Researcher: The target is a BadM/Rrf2 family transcriptional regulator from Clostridiales Family XVII. Incertae Sedis, possibly just one domain. Its site is mostly helical.

Target sequence: MFKVSSKGRYGVKAVYELALHYGEGPLTVALIAHAQNIPEQYLEQLMPSLKRAGIVKGMRGAQGGYVLADRPDQISVKDVVKAVEGPILVADCAGEDAPGCDASDRCIGPDVWTRVQEAVEETMAQMTFQNLVETQRQHLKRWFLRWEQDLQMHGG

Starting minibinder, 63 residues: SEEAARLARAALTFKEIVSRPYARASRRSSSGSSDSSDSRRRIRYYERLFFFADTASRLLLRD

Backbone model:
Amino acid sequence: MFKVSSKGRYGVKAVYELALHYGEGPLTVALIAHAQNIPEQYLEQLMPSLKRAGIVKGMRGAQGGYVLADRPDQISVKDVVKAVEGPILVADCAGEDAPGCDASDRCIGPDVWTRVQEAVEETMAQMTFQNLVETQRQHLKRWFLRWEQDLQMHGG
Amino acid sequence: SEEAARLARAALTFKEIVSRPYARASRRSSSGSSDSSDSRRRIRYYERLFFFADTASRLLLRD
């Protein structure tokens, strides 16, 4: 089963929004949901999982909300996906210590799927939220350079 | 750098340009009885532009 569900996608979006505002105070669930186009009630159900995993912290009070529990360069996509989805296995036999697993030795072999599993996990582990924010910053930089050029070709 | 400061000002200018239509569209939706799909599309359009501009101003100001 090689699938990241809505939980994984929305979890990554929520933490990404918090990373965009890192150091600027807490964000409410309503604001995160609005900014990232996530159903608010669904996001409310995800935040406890992220808090339990130590990825976000809740802040009490009228100015309350959530912040990242660590710097964005210390939080990976793997951390978030694991927190909201649990372990993601590329195939049932990749975790193959079950005595009831029937002819797994007749498949391509647990070695194949274990290697794919490791590659997926390593890729997600190398994707930090600091890297995601920086990638967006470079995209926006290019976009505004182009926007300015379009304006200047008629102004001057 | 000069380029970073100029781009940050451009992003803030863009944010200001889109802020008035966004505020107007949001007010009409919350007070209006109309539920047309065109009104909802315009509100979502300005919301996306506003968040795009807000993200840009935050990230480009950091340099």

Modeller: The binder's first helix lies against target Phe144 and Trp147, while its second reaches target Leu20, His34 and Leu140. Structures and outcomes here are all predictions, with no measurements behind them.

Researcher: Binder Phe14 touches target Trp143, Phe144 and Trp147; binder Arg58 bonds with target His21 and Glu24. Is mutating phenylalanine 14 to valine and arginine 58 to alanine deleterious?

Modeller: Yes, it is predicted to be. No reliable pose emerges, perhaps because aromatic packing and a salt bridge are both sacrificed. The start remains the incumbent, which only a better variant replaces.

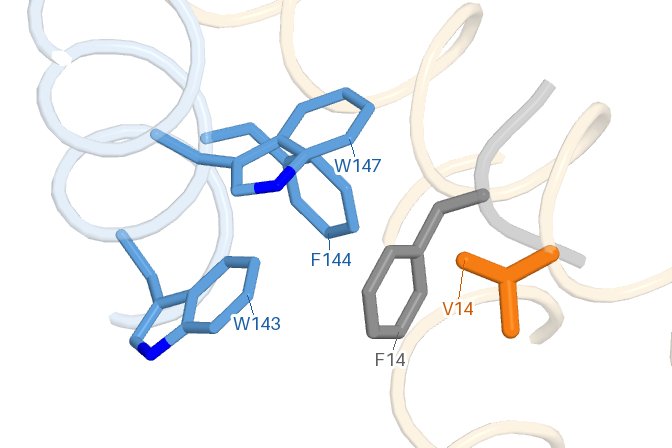
Phenylalanine 14 to valine, overlaid on the earlier pose, with the old side chain gray, the new orange, and target Trp143, Phe144 and Trp147 blue. Only one of the repeated predictions is pictured each time, with dashes for its possible hydrogen bonds; the text counts only contacts that most of the models share.

Researcher: Binder Phe52 contacts target Leu140, Trp143 and Phe144; binder Leu59 contacts target Leu20, Val133, Gln136 and Arg137. Does binding get worse or better with phenylalanine 52 to methionine and leucine 59 to tyrosine?

Modeller: Worse, the prediction says, and placement is uncertain. Tyrosine may be too bulky for leucine's niche.

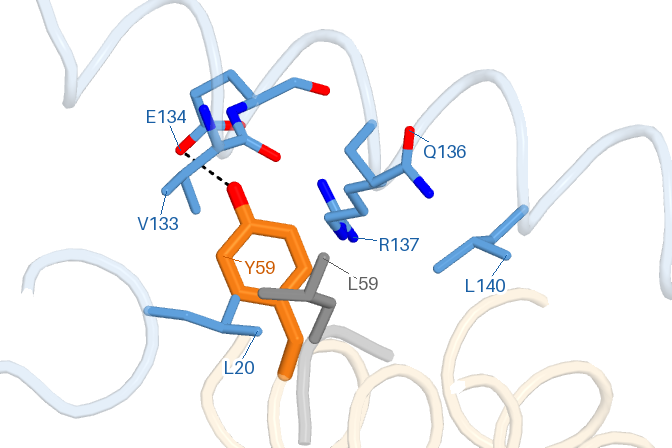
Leucine 59 to tyrosine, beside target Leu20, Val133, Gln136 and Arg137.

Researcher: Both binder phenylalanines just discussed touch target Trp143 and Phe144. Which way does binding move with phenylalanine 14 to isoleucine and phenylalanine 52 to histidine?

Modeller: Downward: predicted binding deteriorates, with no dependable pose. The target's aromatic patch may be less well covered.

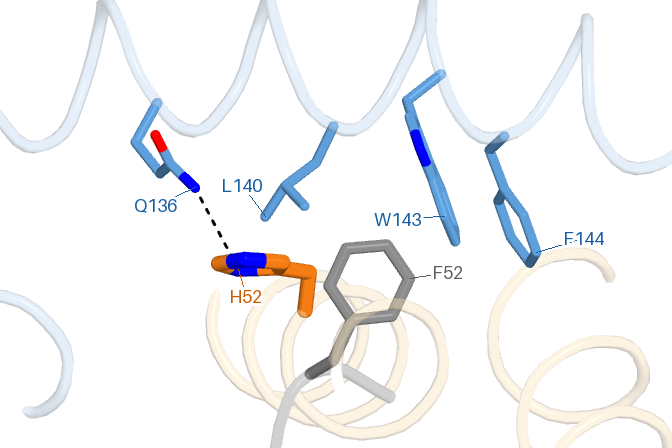
Phenylalanine 52 to histidine, near target Leu140, Trp143 and Phe144.

Researcher: Binder Glu16, in the first helix, lacks a steady contact. How does glutamate 16 to arginine, with phenylalanine 52 to arginine at that patch, affect the bound state?

Modeller: The modelled complex is destabilised. Without a trustworthy structure, the cause stays open.

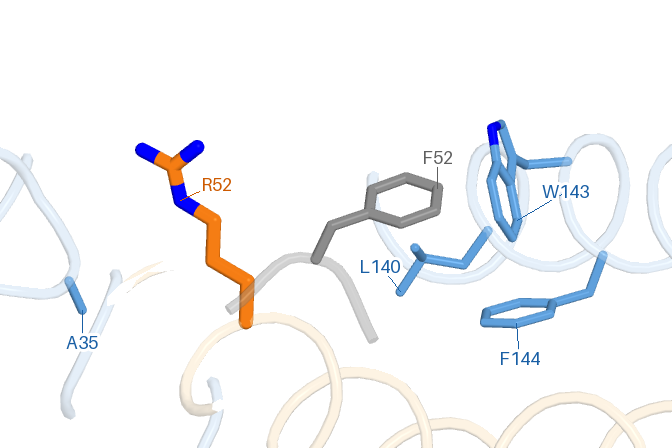
Phenylalanine 52 to arginine, near target Ala35, Leu140, Trp143 and Phe144.

Researcher: Ending the second helix, binder Leu59 fills its niche and binder Leu60 touches target Lys141. Is leucine 59 to valine with leucine 60 to methionine deleterious?

Modeller: Yes, predicted binding suffers, and no pose is convincing. Valine may reach too little of the niche, though methionine could contribute.

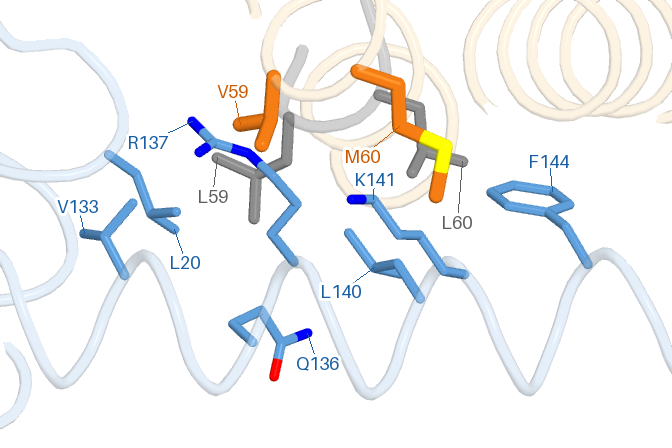
Leucine 59 to valine and leucine 60 to methionine, near target Leu20, Val133 and Lys141.

Researcher: Binder Ile17 rests against target Trp147. Is binding worse or better with isoleucine 17 to arginine?

Modeller: Better, as computed, so this becomes the incumbent. Arginine keeps that contact, and binder Leu60 gains target Leu140. A long, positively charged side chain plausibly suits the tryptophan ring.

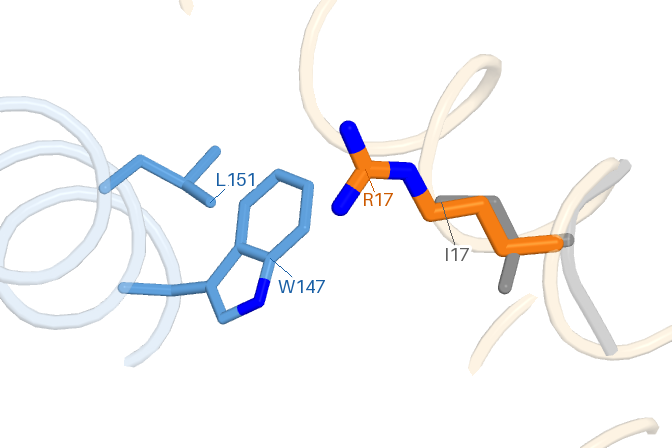
Isoleucine 17 to arginine, beside target Trp147 and Leu151.

Researcher: In the binder's second helix, Glu47 touches target His34, Arg48 has no steady partner, and Phe52 covers the aromatic patch. Which way does binding go with glutamate 47 to aspartate, arginine 48 to methionine and phenylalanine 52 to lysine?

Modeller: Sharply downward in the prediction. There is no credible pose, and this variant cannot separate the three effects.

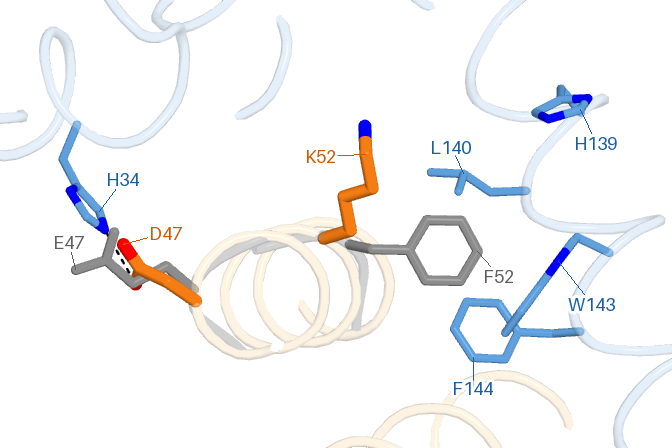
Phenylalanine 52 to lysine and glutamate 47 to aspartate, near target His34, Trp143 and Phe144.

Researcher: Binder Tyr45 makes no steady contact; binder Phe51 meets target His34 and Ala35. What do tyrosine 45 to histidine and phenylalanine 51 to isoleucine do to the bound state?

Modeller: Its predicted stability is about unaltered, so the incumbent stays. Isoleucine only grazes those residues, and binder Leu59 and Leu60 lose target Val133 and Phe144, respectively. The ring at 51 seems dispensable.

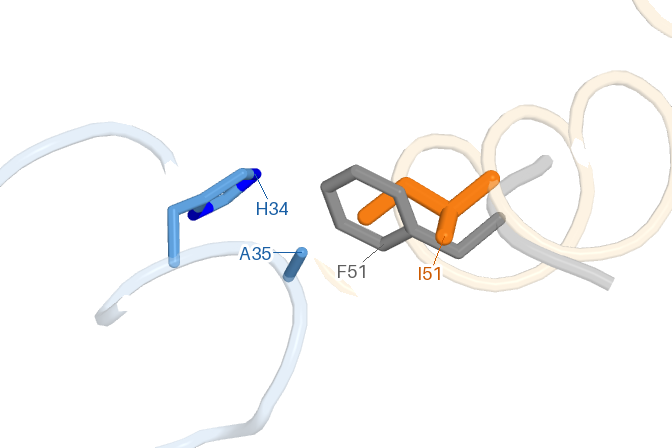
Phenylalanine 51 to isoleucine, beside target His34 and Ala35.

Researcher: Is phenylalanine 52 to lysine alone deleterious, replacing the ring against target Leu140, Trp143 and Phe144?

Modeller: Yes, predicted binding falls steeply, with no settled pose. In this background, putting a charge against that hydrophobic surface is probably costly.

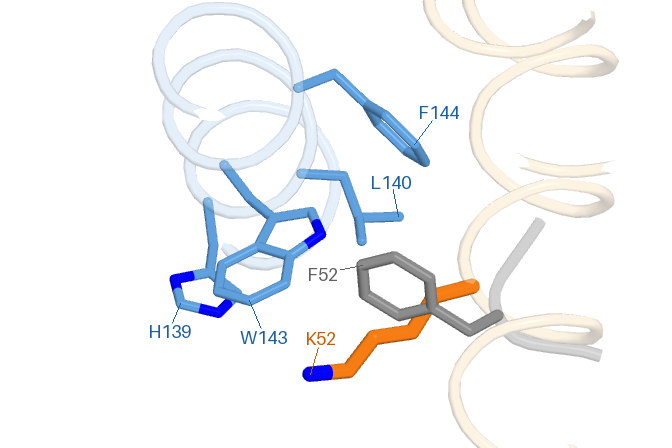
Phenylalanine 52 to lysine, near target Leu140, Trp143 and Phe144.

Researcher: Take the binder residues facing target His34, Ala35 and the aromatic patch. Is binding worse or better with glutamate 47 to aspartate, phenylalanine 51 to isoleucine and phenylalanine 52 to methionine?

Modeller: Worse is the expectation, and the pose is unresolved. Trimming several contacting side chains together may loosen the second helix's hold.

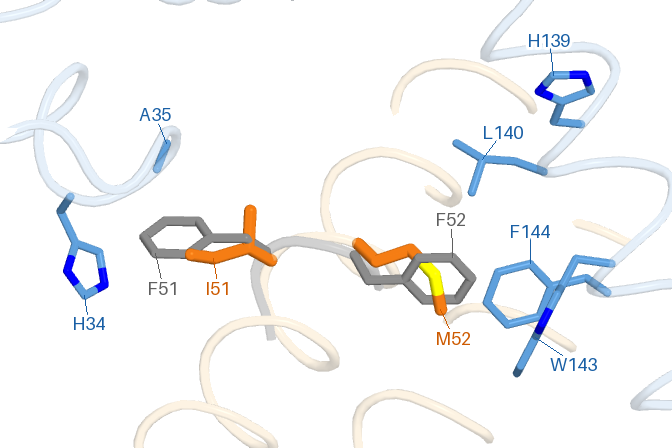
Phenylalanine 52 to methionine and phenylalanine 51 to isoleucine, near target His34, Ala35 and Trp143.

Researcher: Binder Lys15, in the first helix, has no steady partner. Which direction does binding take with lysine 15 to arginine?

Modeller: No clear change is predicted, so it is not kept. Arginine also finds no partner. Binder Asp63 gains a salt bridge to target Arg137, perhaps offsetting packing lost by binder Glu47 and Leu60.

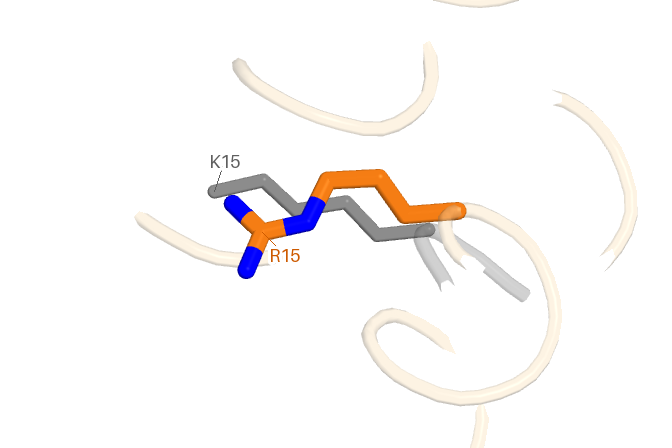
Lysine 15 to arginine, with no target residue close enough to draw.

Researcher: Binder Ala11 touches target Phe144, as does binder Phe52, while binder Arg48 is unengaged. How do alanine 11 to isoleucine, arginine 48 to histidine and phenylalanine 52 to lysine affect the bound state?

Modeller: The modelled complex is stabilised, and all three carry forward. Isoleucine touches target Phe144, histidine has no steady contact, and lysine lies along target Leu140, Trp143 and Phe144. Among other shifts, binder Arg17 gains target Leu151, while binder Leu7 loses target Phe144.

Since lysine alone fares so badly, one or both companions must compensate. Isoleucine might supply missing hydrophobic bulk, or removing binder Arg48 might relieve charge repulsion one helical turn from the lysine.

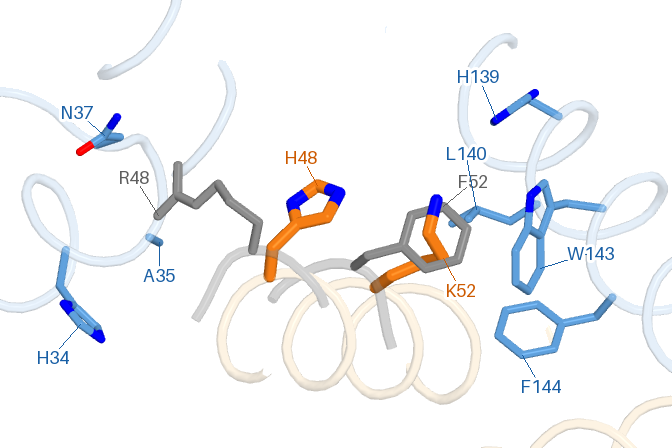
Phenylalanine 52 to lysine and arginine 48 to histidine, near target Ala35, Leu140, Trp143 and Phe144.

Researcher: Binder Leu60 now touches target Arg137, Leu140 and Lys141. Is leucine 60 to phenylalanine deleterious alongside the earlier pair, tyrosine 45 to histidine and phenylalanine 51 to isoleucine?

Modeller: No, it is predicted to be neutral, and the incumbent stands. Phenylalanine keeps leucine's partners, isoleucine touches target Ala35, and histidine stays free. Binder Ala56 and Leu59 lose some packing, possibly through crowding by the ring.

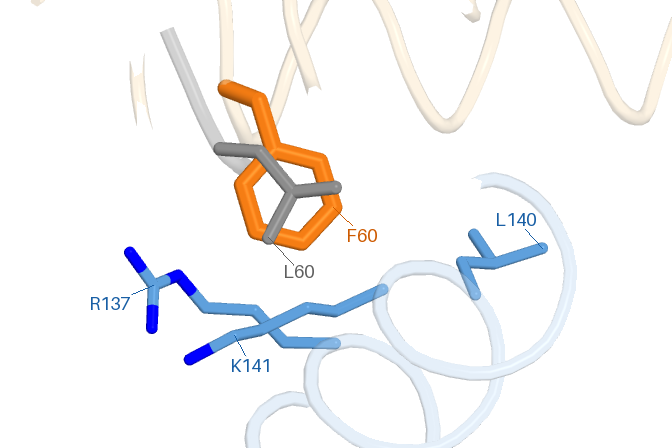
Leucine 60 to phenylalanine, beside target Arg137, Leu140 and Lys141.

Researcher: Is binding worse or better with just tyrosine 45 to histidine, off the interface, and phenylalanine 51 to isoleucine, against target His34 and Ala35?

Modeller: Better, by prediction, giving a new incumbent. Isoleucine retains only target Ala35 and histidine has no steady partner, so contacts do not explain the gain. The pair's value appears to depend on background, and phenylalanine at 60 apparently cancels it.

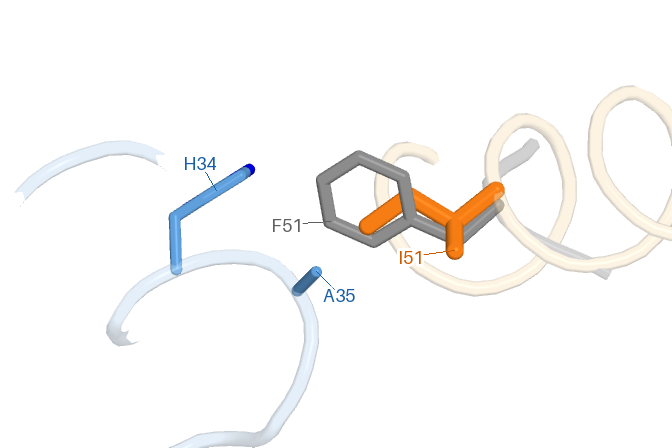
Phenylalanine 51 to isoleucine, near target His34 and Ala35.

Researcher: In the binder's first helix, Thr13 touches target Trp147 and Ser26 has no steady contact. Which way does binding move with threonine 13 to arginine and serine 26 to leucine?

Modeller: Upward: computed binding improves, and both are kept. Arginine spans target Trp147 and Leu151, while leucine stays unengaged. Binder Glu47 gains a hydrogen bond to target His34, and binder Arg17 loses target Gly156. Arginine's reach may help, but so may leucine's preference for helices.

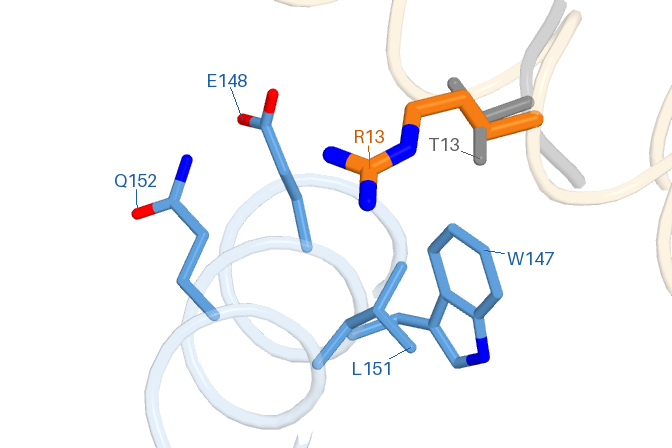
Threonine 13 to arginine, beside target Trp147, Glu148 and Leu151.

Researcher: Binder Arg44 brushes target Asn37, and binder Glu47 bonds to target His34. How do arginine 44 to asparagine and glutamate 47 to aspartate affect the bound state?

Modeller: Its predicted stability is essentially unaltered, so neither is adopted. Asparagine skims both target residues, and aspartate preserves the hydrogen bond, suggesting either acid can serve.

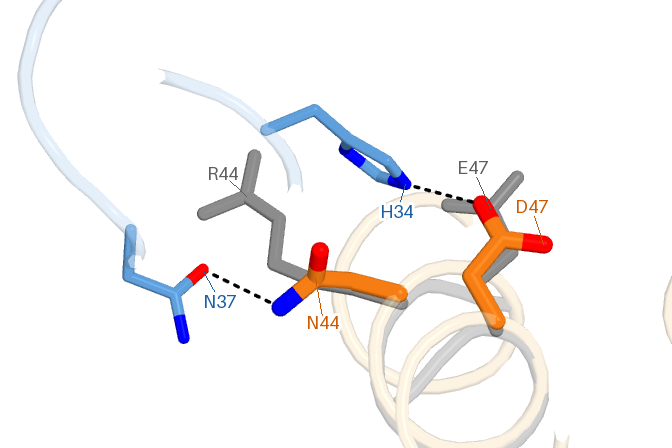
Arginine 44 to asparagine and glutamate 47 to aspartate, near target His34 and Asn37.

Researcher: Which design is best overall?

Modeller: The incumbent carrying Ile11, Arg13, Arg17, Leu26, His45, His48, Ile51 and Lys52. Its predicted binding is far better than the start's, with a confidently modelled interface.

Final sequence: SEEAARLARAILRFKERVSRPYARALRRSSSGSSDSSDSRRRIRHYEHLFIKADTASRLLLRD

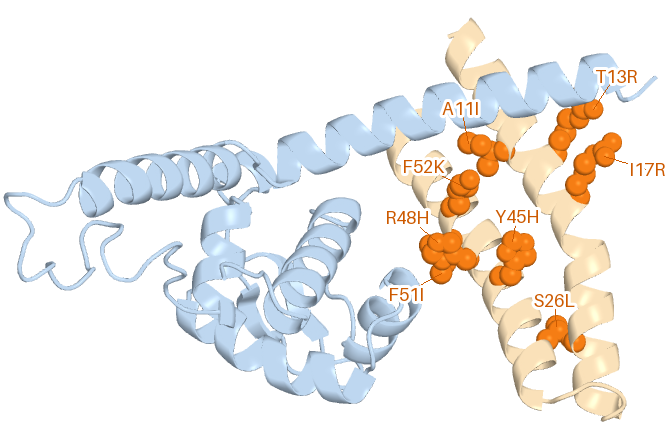
The final complex, target pale blue and binder pale orange, with side chains that differ from the start as orange spheres.

Researcher: What does this target want from a binder?

Modeller: The predictions favor hydrophobic cover over target Leu140, Trp143 and Phe144, supplied by binder Ile11, Phe14, Ala56 and probably the hydrocarbon stem of Lys52. They favor arginine at binder position 17, and perhaps 13, against target Trp147 and Leu151. Leucines suit binder positions 59 and 60, and isoleucine suffices at 51. Around this core, the best design has an acid at 47 for target His34, arginines at 58 and 62 for target Glu24, and aspartate at 63 for target Arg137.

They discourage shrinking binder Phe14 or resizing Leu59, although that evidence comes from combined mutations. Replacing binder Phe52 is disfavored in every variant except the one pairing lysine with Ile11 and His48, so those three are best carried together.